Q: The target is a DUF7660 domain-containing protein from Streptomyces, and the binder is a 74-residue minibinder.

Target: MTTTSPHHVDSREDLAAFVRALHRSHTVEGHSWTNADLASFLEALAAWIGDADGWYRNAGRDLPANGDWSFFALALRAATIYE

Starting design: GPEEKIERLIERIDELSEEEAEERIDIELTFVYKEPSPEIREAAEEAMRKRGKSKEAMKEALERLKEVIREEEQ

This is the structural model for those sequences.
Amino acid sequence: MTTTSPHHVDSREDLAAFVRALHRSHTVEGHSWTNADLASFLEALAAWIGDADGWYRNAGRDLPANGDWSFFALALRAATIYE
Amino acid sequence: GPEEKIERLIERIDELSEEEAEERIDIELTFVYKEPSPEIREAAEEAMRKRGKSKEAMKEALERLKEVIREEEQ
Repeated sequence: MTTTSPHHVDSREDLAAFVRALHRSHTVEGHSWTNADLASFLEALAAWIGDADGWYRNAGRDLPANGDWSFFALALRAATIYE
Repeated sequence: GPEEKIERLIERIDELSEEEAEERIDIELTFVYKEPSPEIREAAEEAMRKRGKSKEAMKEALERLKEVIREEEQ
């Protein structure tokens, strides 16, 4: 089952729905997350955000200059697995 | 370190669907573009190109990336 893509998160409402889906994913399949506990999730979130220019460069996209809904959704999705 | 990250990714691919493997490669290679040598960049790009192919093709490209990283860390 495909969850909502972080690239389709374009509003506060979309982000809230994305995070609700992420919470359900943790409940149902959190055992498959590399970073299933709060401490490791937050550590990974910070690490990925610090490295995010690399992701955008790989994707051929510009790093957002300001706060960005899809950036936030992508960071949250990445934090589930990023090491 | 970076070599160990790639090694763990390769090991995990067998447990993942092709779709899951593609996403994991997309996310896990984020760090490569911080300060890549030309050789590392090329190997990482090859691994990115193998998304959409078989899991074996993805693993093979990641093995090459791992080897390039290992050689440069010596």

How does the starting design sit?

A: Mostly on its second helix. There, binder Ile27 rests against target Ala78, Ile81 and Tyr82, while binder Thr30 hydrogen-bonds to target Trp48. From the first helix, Arg8 and Arg12 form salt bridges with target Glu83. All structures and outcomes here are computed predictions, not measurements.

Q: What does changing binder arginine 24 to glutamate do?

A: Arg24, on the second helix, hydrogen-bonds to target Thr34 and leans on Ile81. The variant is less likely to bind, by the model, and is dropped. It has no reliable placement, so lost contacts are only a possible explanation.

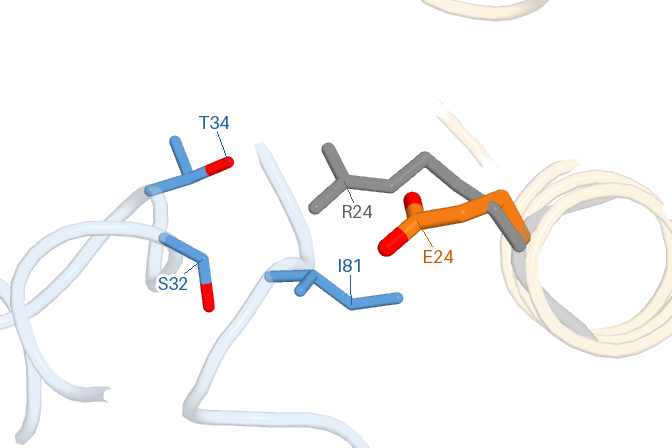
Arginine 24 to glutamate, overlaid on the earlier pose, with the old side chain gray, the new one orange, and target Ser32, Thr34 and Ile81 blue. These views use one predicted model apiece and draw its polar contacts as dashes; some don't hold up in repeat predictions, and the text doesn't count them.

Q: And binder phenylalanine 31 to arginine?

A: Phe31, on the same helix, only grazes target Asp51 and Tyr82. The model finds this variant more likely to bind, and it becomes the current lead. Arg31 forms a salt bridge with target Asp51, lies against Tyr82 and hydrogen-bonds to the backbone of Glu83. A long, positive side chain seems to suit this acidic patch, even though binder Arg41 now sits near the like-charged target Arg57.

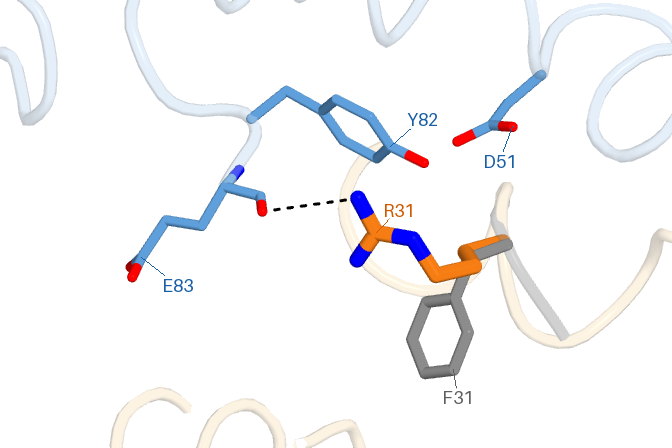
Phenylalanine 31 to arginine, beside target Asp51, Tyr82 and Glu83.

Q: What about binder glutamate 72 to phenylalanine?

A: Glu72, on the fourth helix, has no lasting contact with the target. Predicted binding becomes far more likely, so the replacement is kept. Phe72 makes no lasting contact either, but the interface shifts. Binder Leu29 and Thr30 gain backbone hydrogen bonds to target Asn58, and Thr30 meets target Gly54. Binder Lys5, Arg24 and Asp26 lose hydrogen bonds. The effect appears indirect, and these contacts do not explain its size.

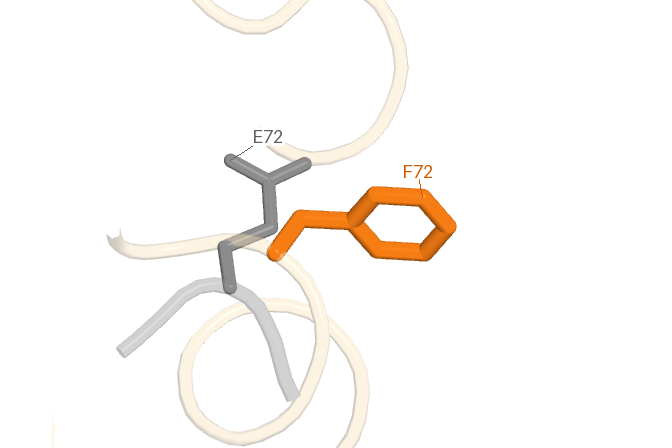
Glutamate 72 to phenylalanine, with the old binder overlaid on the new pose and no target residue near enough to draw.

Q: Suppose the binder changes arginine 8 to phenylalanine, arginine 24 to glycine and tyrosine 33 to phenylalanine.

A: Arg8 pairs with target Glu83, and Arg24 touches target Ile81. Tyr33, on the second helix, hydrogen-bonds to target Asp53 and lies over Gly54 and Arg57. By the model, this variant is far less likely to bind than the current lead, and no dependable pose emerges. Lost polar contacts or a helix loosened by glycine could contribute, but the effects cannot be separated.

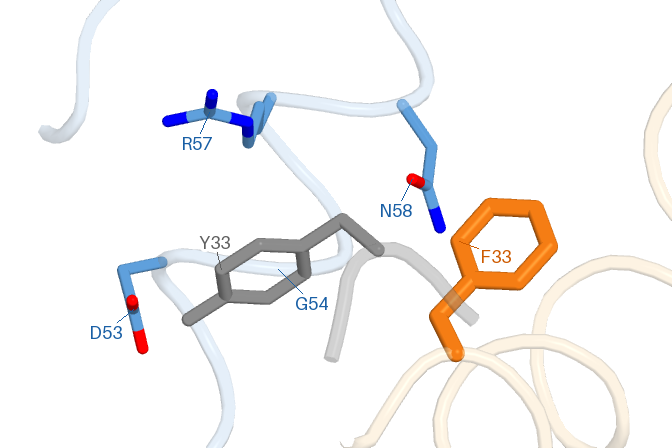
Tyrosine 33 to phenylalanine, overlaid on the earlier pose near target Asp53, Gly54, Arg57 and Asn58.

Q: How does binder lysine 5 to tyrosine fare?

A: Lys5, on the first helix, rests against target Glu83. The model rates binding less likely, so lysine stays. Tyr5 still touches that glutamate, while binder Arg31 trades its salt bridge with target Asp51 for contacts with Tyr82 and the Glu83 backbone. A positive charge may suit this acidic neighbor better than a ring does.

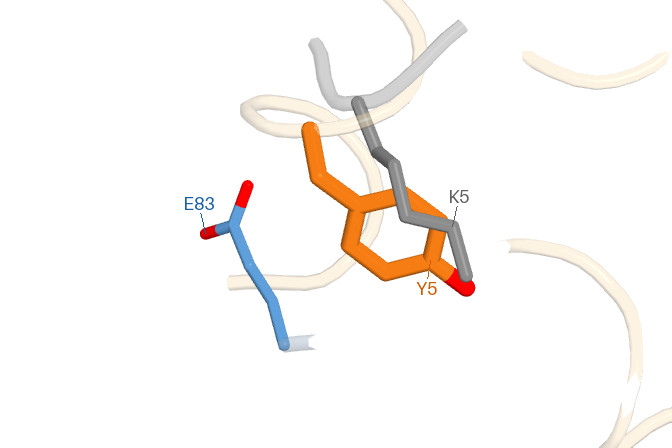
Lysine 5 to tyrosine, next to target Glu83.

Q: What happens with binder isoleucine 27 to leucine?

A: In the current lead, Ile27 nestles among target Arg77, Ala78, Ile81 and Tyr82. The variant is far less likely to bind in the prediction and is set aside. Leu27 keeps target Ala78 and Ile81 and reaches Trp48, but loses Arg77 and Tyr82. Both side chains are hydrophobic and equal in size, so the position of the branch probably decides the fit.

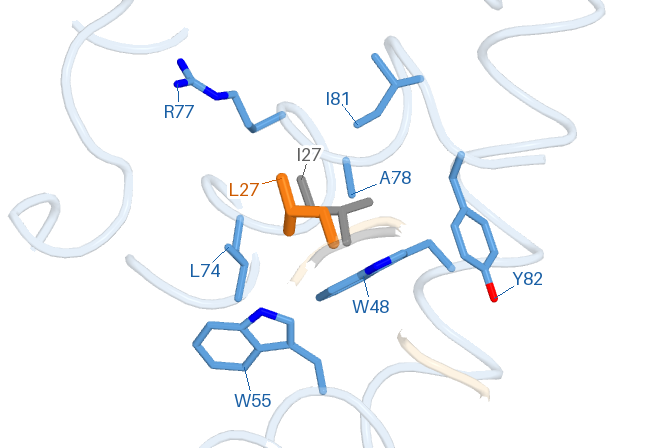
Isoleucine 27 to leucine, among target residues including Trp48, Arg77, Ala78, Ile81 and Tyr82.

Q: And binder arginine 8 to serine, glutamate 23 to lysine and glutamate 28 to asparagine together?

A: Arg8 forms a salt bridge with target Glu83. On the second helix, Glu23 forms one with target Arg77, and Glu28 sits near the like-charged target Glu83. Binding is far less likely, by the model, and the current lead stands. Ser8 hydrogen-bonds to target Glu83, and Asn28 to the backbone of target Ile81 and Glu83. However, Lys23 puts a positive charge beside target Arg77, and binder Thr30 loses its bonds to target Trp48 and Asn58. The new hydrogen bonds probably cannot repay these costs, though no single replacement can be blamed.

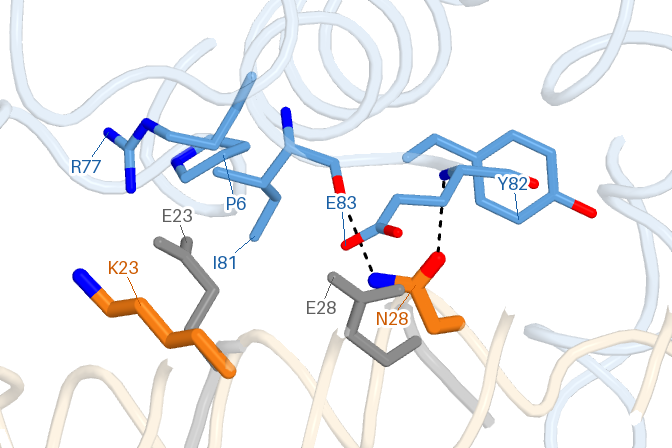
Glutamate 28 to asparagine and glutamate 23 to lysine, with target Arg77, Ile81, Tyr82 and Glu83.

Q: What of binder glutamate 23 to glutamine, arginine 31 to leucine and tyrosine 33 to phenylalanine?

A: Glu23 pairs with target Arg77, Arg31 pairs with target Asp51, and Tyr33 hydrogen-bonds to target Asp53. The model judges this combination far less likely to bind, and it is discarded. Its position on the target is uncertain. Removing two salt bridges and a hydroxyl at once is a plausible cause.

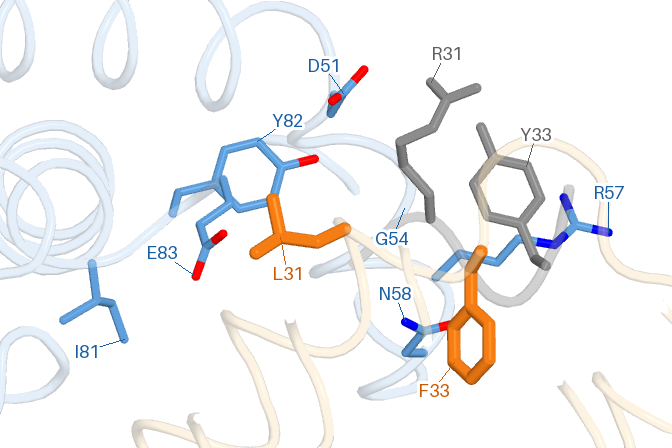
Arginine 31 to leucine and tyrosine 33 to phenylalanine, overlaid on the earlier pose near target Asp51, Gly54, Arg57 and Tyr82.

Q: How about binder arginine 24 to phenylalanine, aspartate 26 to tyrosine and methionine 48 to serine?

A: Arg24 leans on target Ile81, nearby Asp26 brushes target Trp55, and Met48, on the third helix, touches target Asn58. This variant comes out far less likely to bind in the model, so none is kept. Without a trustworthy pose, crowding by two new rings and lost methionine packing are only guesses.

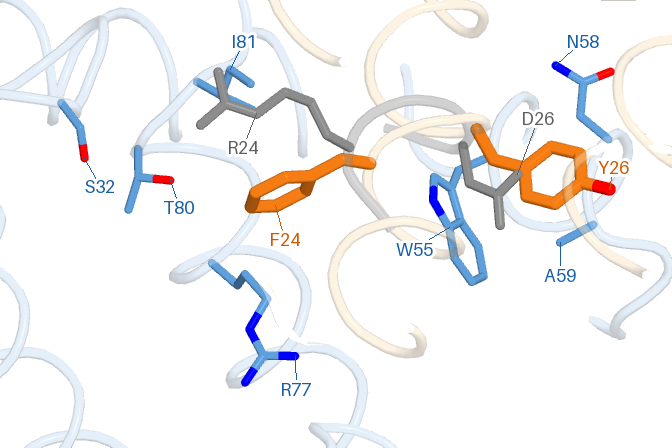
Arginine 24 to phenylalanine and aspartate 26 to tyrosine, with target residues including Trp55, Asn58, Arg77 and Ile81.

Q: What follows from binder glutamate 11 to serine with tyrosine 33 to serine?

A: Glu11, on the first helix, has no persistent target contact, while Tyr33 meets target Asp53, Gly54 and Arg57. The variant is predicted more likely to bind and becomes the current lead. Ser11 also lacks persistent contact, Ser33 touches target Arg57, and binder Lys34 gains a salt bridge with target Asp53. Removing the ring may let that lysine reach the aspartate, although neither replacement is tested alone.

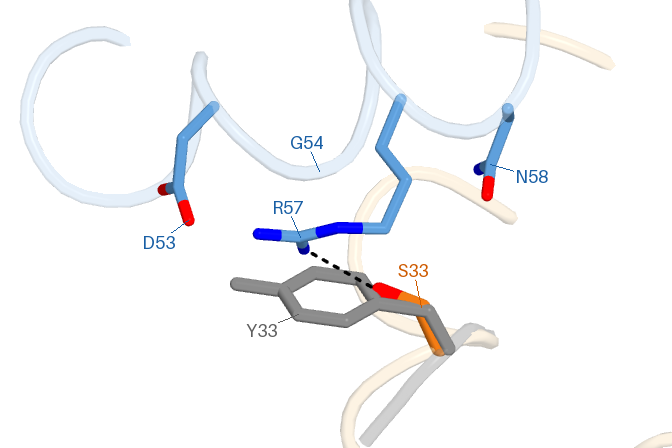
Tyrosine 33 to serine, beside target Asp53, Gly54, Arg57 and Asn58.

Q: And binder threonine 30 to serine?

A: Thr30 touches target Trp48, Asp51, Gly54, Trp55 and Tyr82, hydrogen-bonding to Trp48 and, through its backbone, to Asn58. The modelled likelihood of binding is about the same, and threonine stays. Ser30 keeps both bonds but packs only against target Trp55, while binder Lys5 and Glu28 gain bonds to the backbone of target Glu83. The retained hydroxyl and added bonds may offset the lost packing.

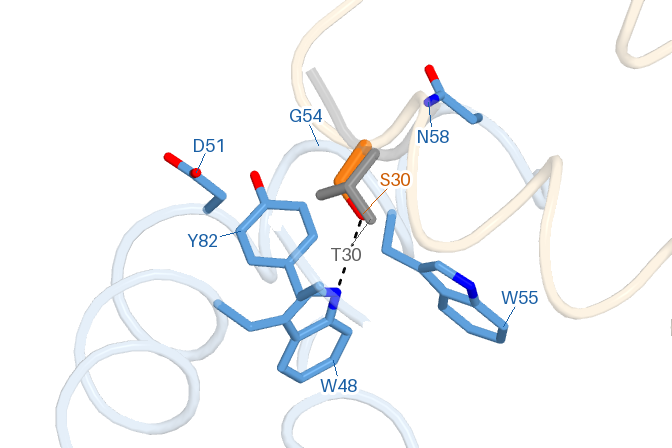
Threonine 30 to serine, among target Trp48, Asp51, Gly54, Trp55, Asn58 and Tyr82.

Q: What about binder glutamate 28 to arginine with threonine 30 to leucine?

A: Glu28 lies near target Glu83, and Thr30 sits against the target's aromatic residues, bonded to Trp48. The pair makes binding far less likely, by the model, and is dropped. No pose is convincing. Leucine lacks the hydroxyl and may be too bulky, but the arginine could also contribute.

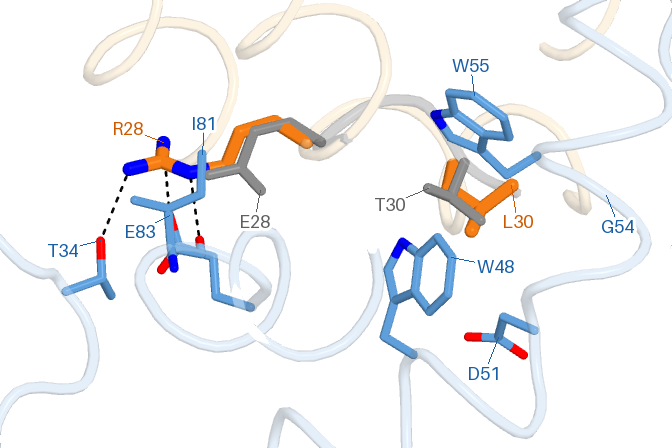
Threonine 30 to leucine and glutamate 28 to arginine, with target residues including Trp48, Trp55 and Glu83.

Q: What does changing binder arginine 31 to phenylalanine do now?

A: Arg31 lies against target Asp51 and forms a salt bridge with it. With the original ring restored, the design is far less likely to bind in the model, so arginine remains. Phe31 merely skims target Tyr82. Together with the earlier opposite replacement, this suggests that the charge pair matters.

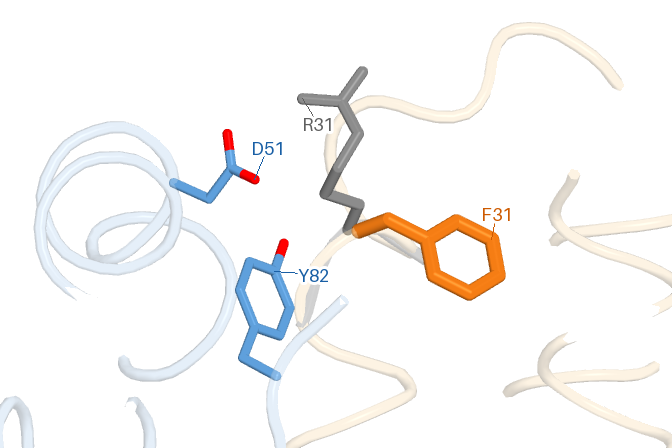
Arginine 31 to phenylalanine, beside target Asp51 and Tyr82.

Q: Suppose the binder changes isoleucine 6 to valine, aspartate 26 to methionine and methionine 48 to leucine.

A: Ile6, on the first helix, has no stable target contact, Asp26 hardly reaches target Trp55, and Met48 touches target Asn58. The model makes this variant more likely to bind, and all three enter the current lead. Met26 spreads across target Trp55, Asn58 and Ala59, while Leu48 keeps the Asn58 contact and Val6 adds none. A flexible nonpolar chain probably suits the tryptophan surface better than a carboxylate, though its contribution is not isolated.

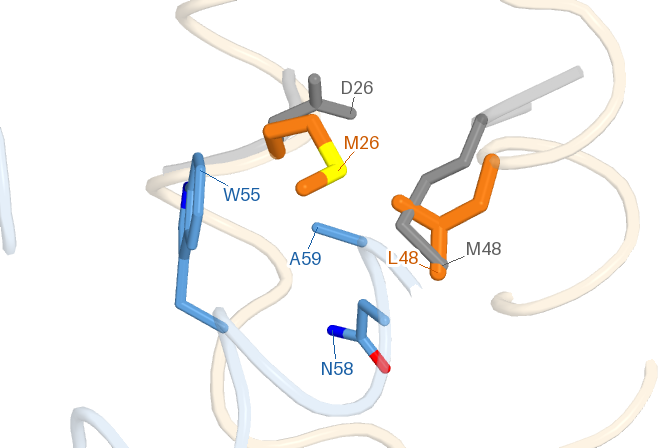
Aspartate 26 to methionine and methionine 48 to leucine, with target Trp55, Asn58 and Ala59.

Q: How do binder lysine 5 to tyrosine and threonine 30 to serine behave together?

A: Lys5 touches target Glu83, and Thr30 still sits among target Trp48, Asp51, Gly54, Trp55 and Tyr82. Binding is predicted less likely, leaving the current lead unchanged. Tyr5 keeps the glutamate contact, and Ser30 retains only the Trp48 bond and Trp55 packing. Binder Arg31 gains a bond to target Tyr82, and binder Lys34 reaches target Asp51 and the Gly50 backbone. The earlier single replacements point to tyrosine as the likelier cost.

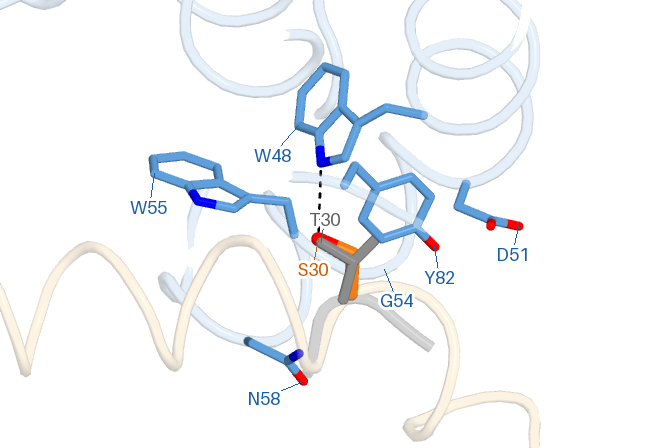
Threonine 30 to serine, shown with target Trp48, Asp51, Gly54, Trp55, Asn58 and Tyr82.

Q: And binder glutamate 15 to serine?

A: Glu15, on the first helix, makes no sustained target contact. By the model, the variant is about as likely to bind, and it is not carried forward. Ser15 makes none either, which fits a position outside the interface.

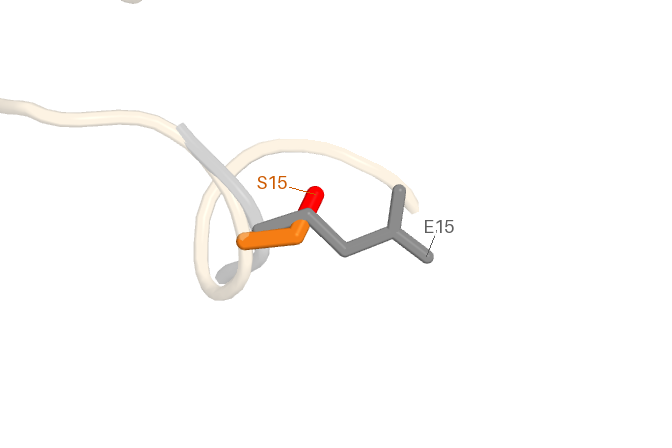
Glutamate 15 to serine, with no target residue near enough to draw.

Q: What happens with binder glutamate 23 to asparagine, arginine 24 to tyrosine and methionine 26 to arginine?

A: Glu23 pairs with target Arg77, Arg24 bonds to target Thr34 and touches Ile81, and Met26 covers target Trp55, Asn58 and Ala59. The model finds the variant less likely to bind, so it is set aside. Asn23 scarcely reaches target Arg77, Tyr24 keeps only target Ile81, and Arg26 just brushes target Trp55 and Ala59. Each position gives up contact, so the cost may be shared.

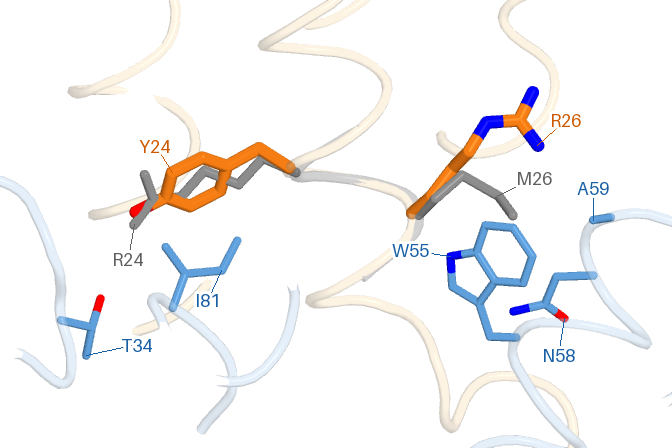
Methionine 26 to arginine and arginine 24 to tyrosine, with target Thr34, Trp55, Asn58, Ala59 and Ile81.

Q: Which design is best overall?

A: The current lead, carrying binder Val6, Ser11, Met26, Arg31, Ser33, Leu48 and Phe72. By the model, it is far more likely to bind than the starting design, and its interface is predicted with confidence.

Final design: GPEEKVERLISRIDELSEEEAEERIMIELTRVSKEPSPEIREAAEEALRKRGKSKEAMKEALERLKEVIREFEQ

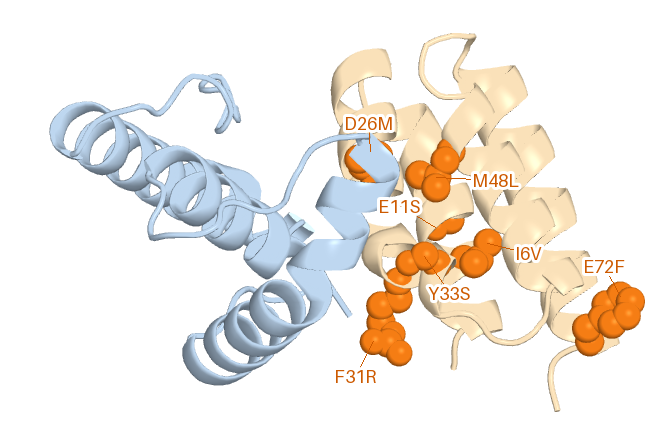
The whole final complex, with the target pale blue, the binder pale orange and side chains that differ from the start as orange spheres.

Q: What does this target want from a binder?

A: The predictions favor a closely fitted second helix. It carries isoleucine at 27 against target Ala78, Ile81 and Tyr82, a small hydroxyl side chain at 30 for target Trp48, and arginine at 31 for target Asp51. On evidence from combined replacements, they also favor methionine at 26 over target Trp55 and serine at 33 beside target Arg57.

Around that center they favor complementary charges, with binder Lys5 and Arg8 near target Glu83, binder Glu23 facing target Arg77, and binder Lys34 facing target Asp53. Binder Arg24 adds contact with target Thr34 and Ile81, and binder Phe72 is favored for reasons the contacts leave unclear.

In the binder, the predictions argue against leucine at 27, phenylalanine at 31, glutamate at 24 and tyrosine at 5. More tentatively, they disfavor bulk at 30 and giving up several salt bridges at once.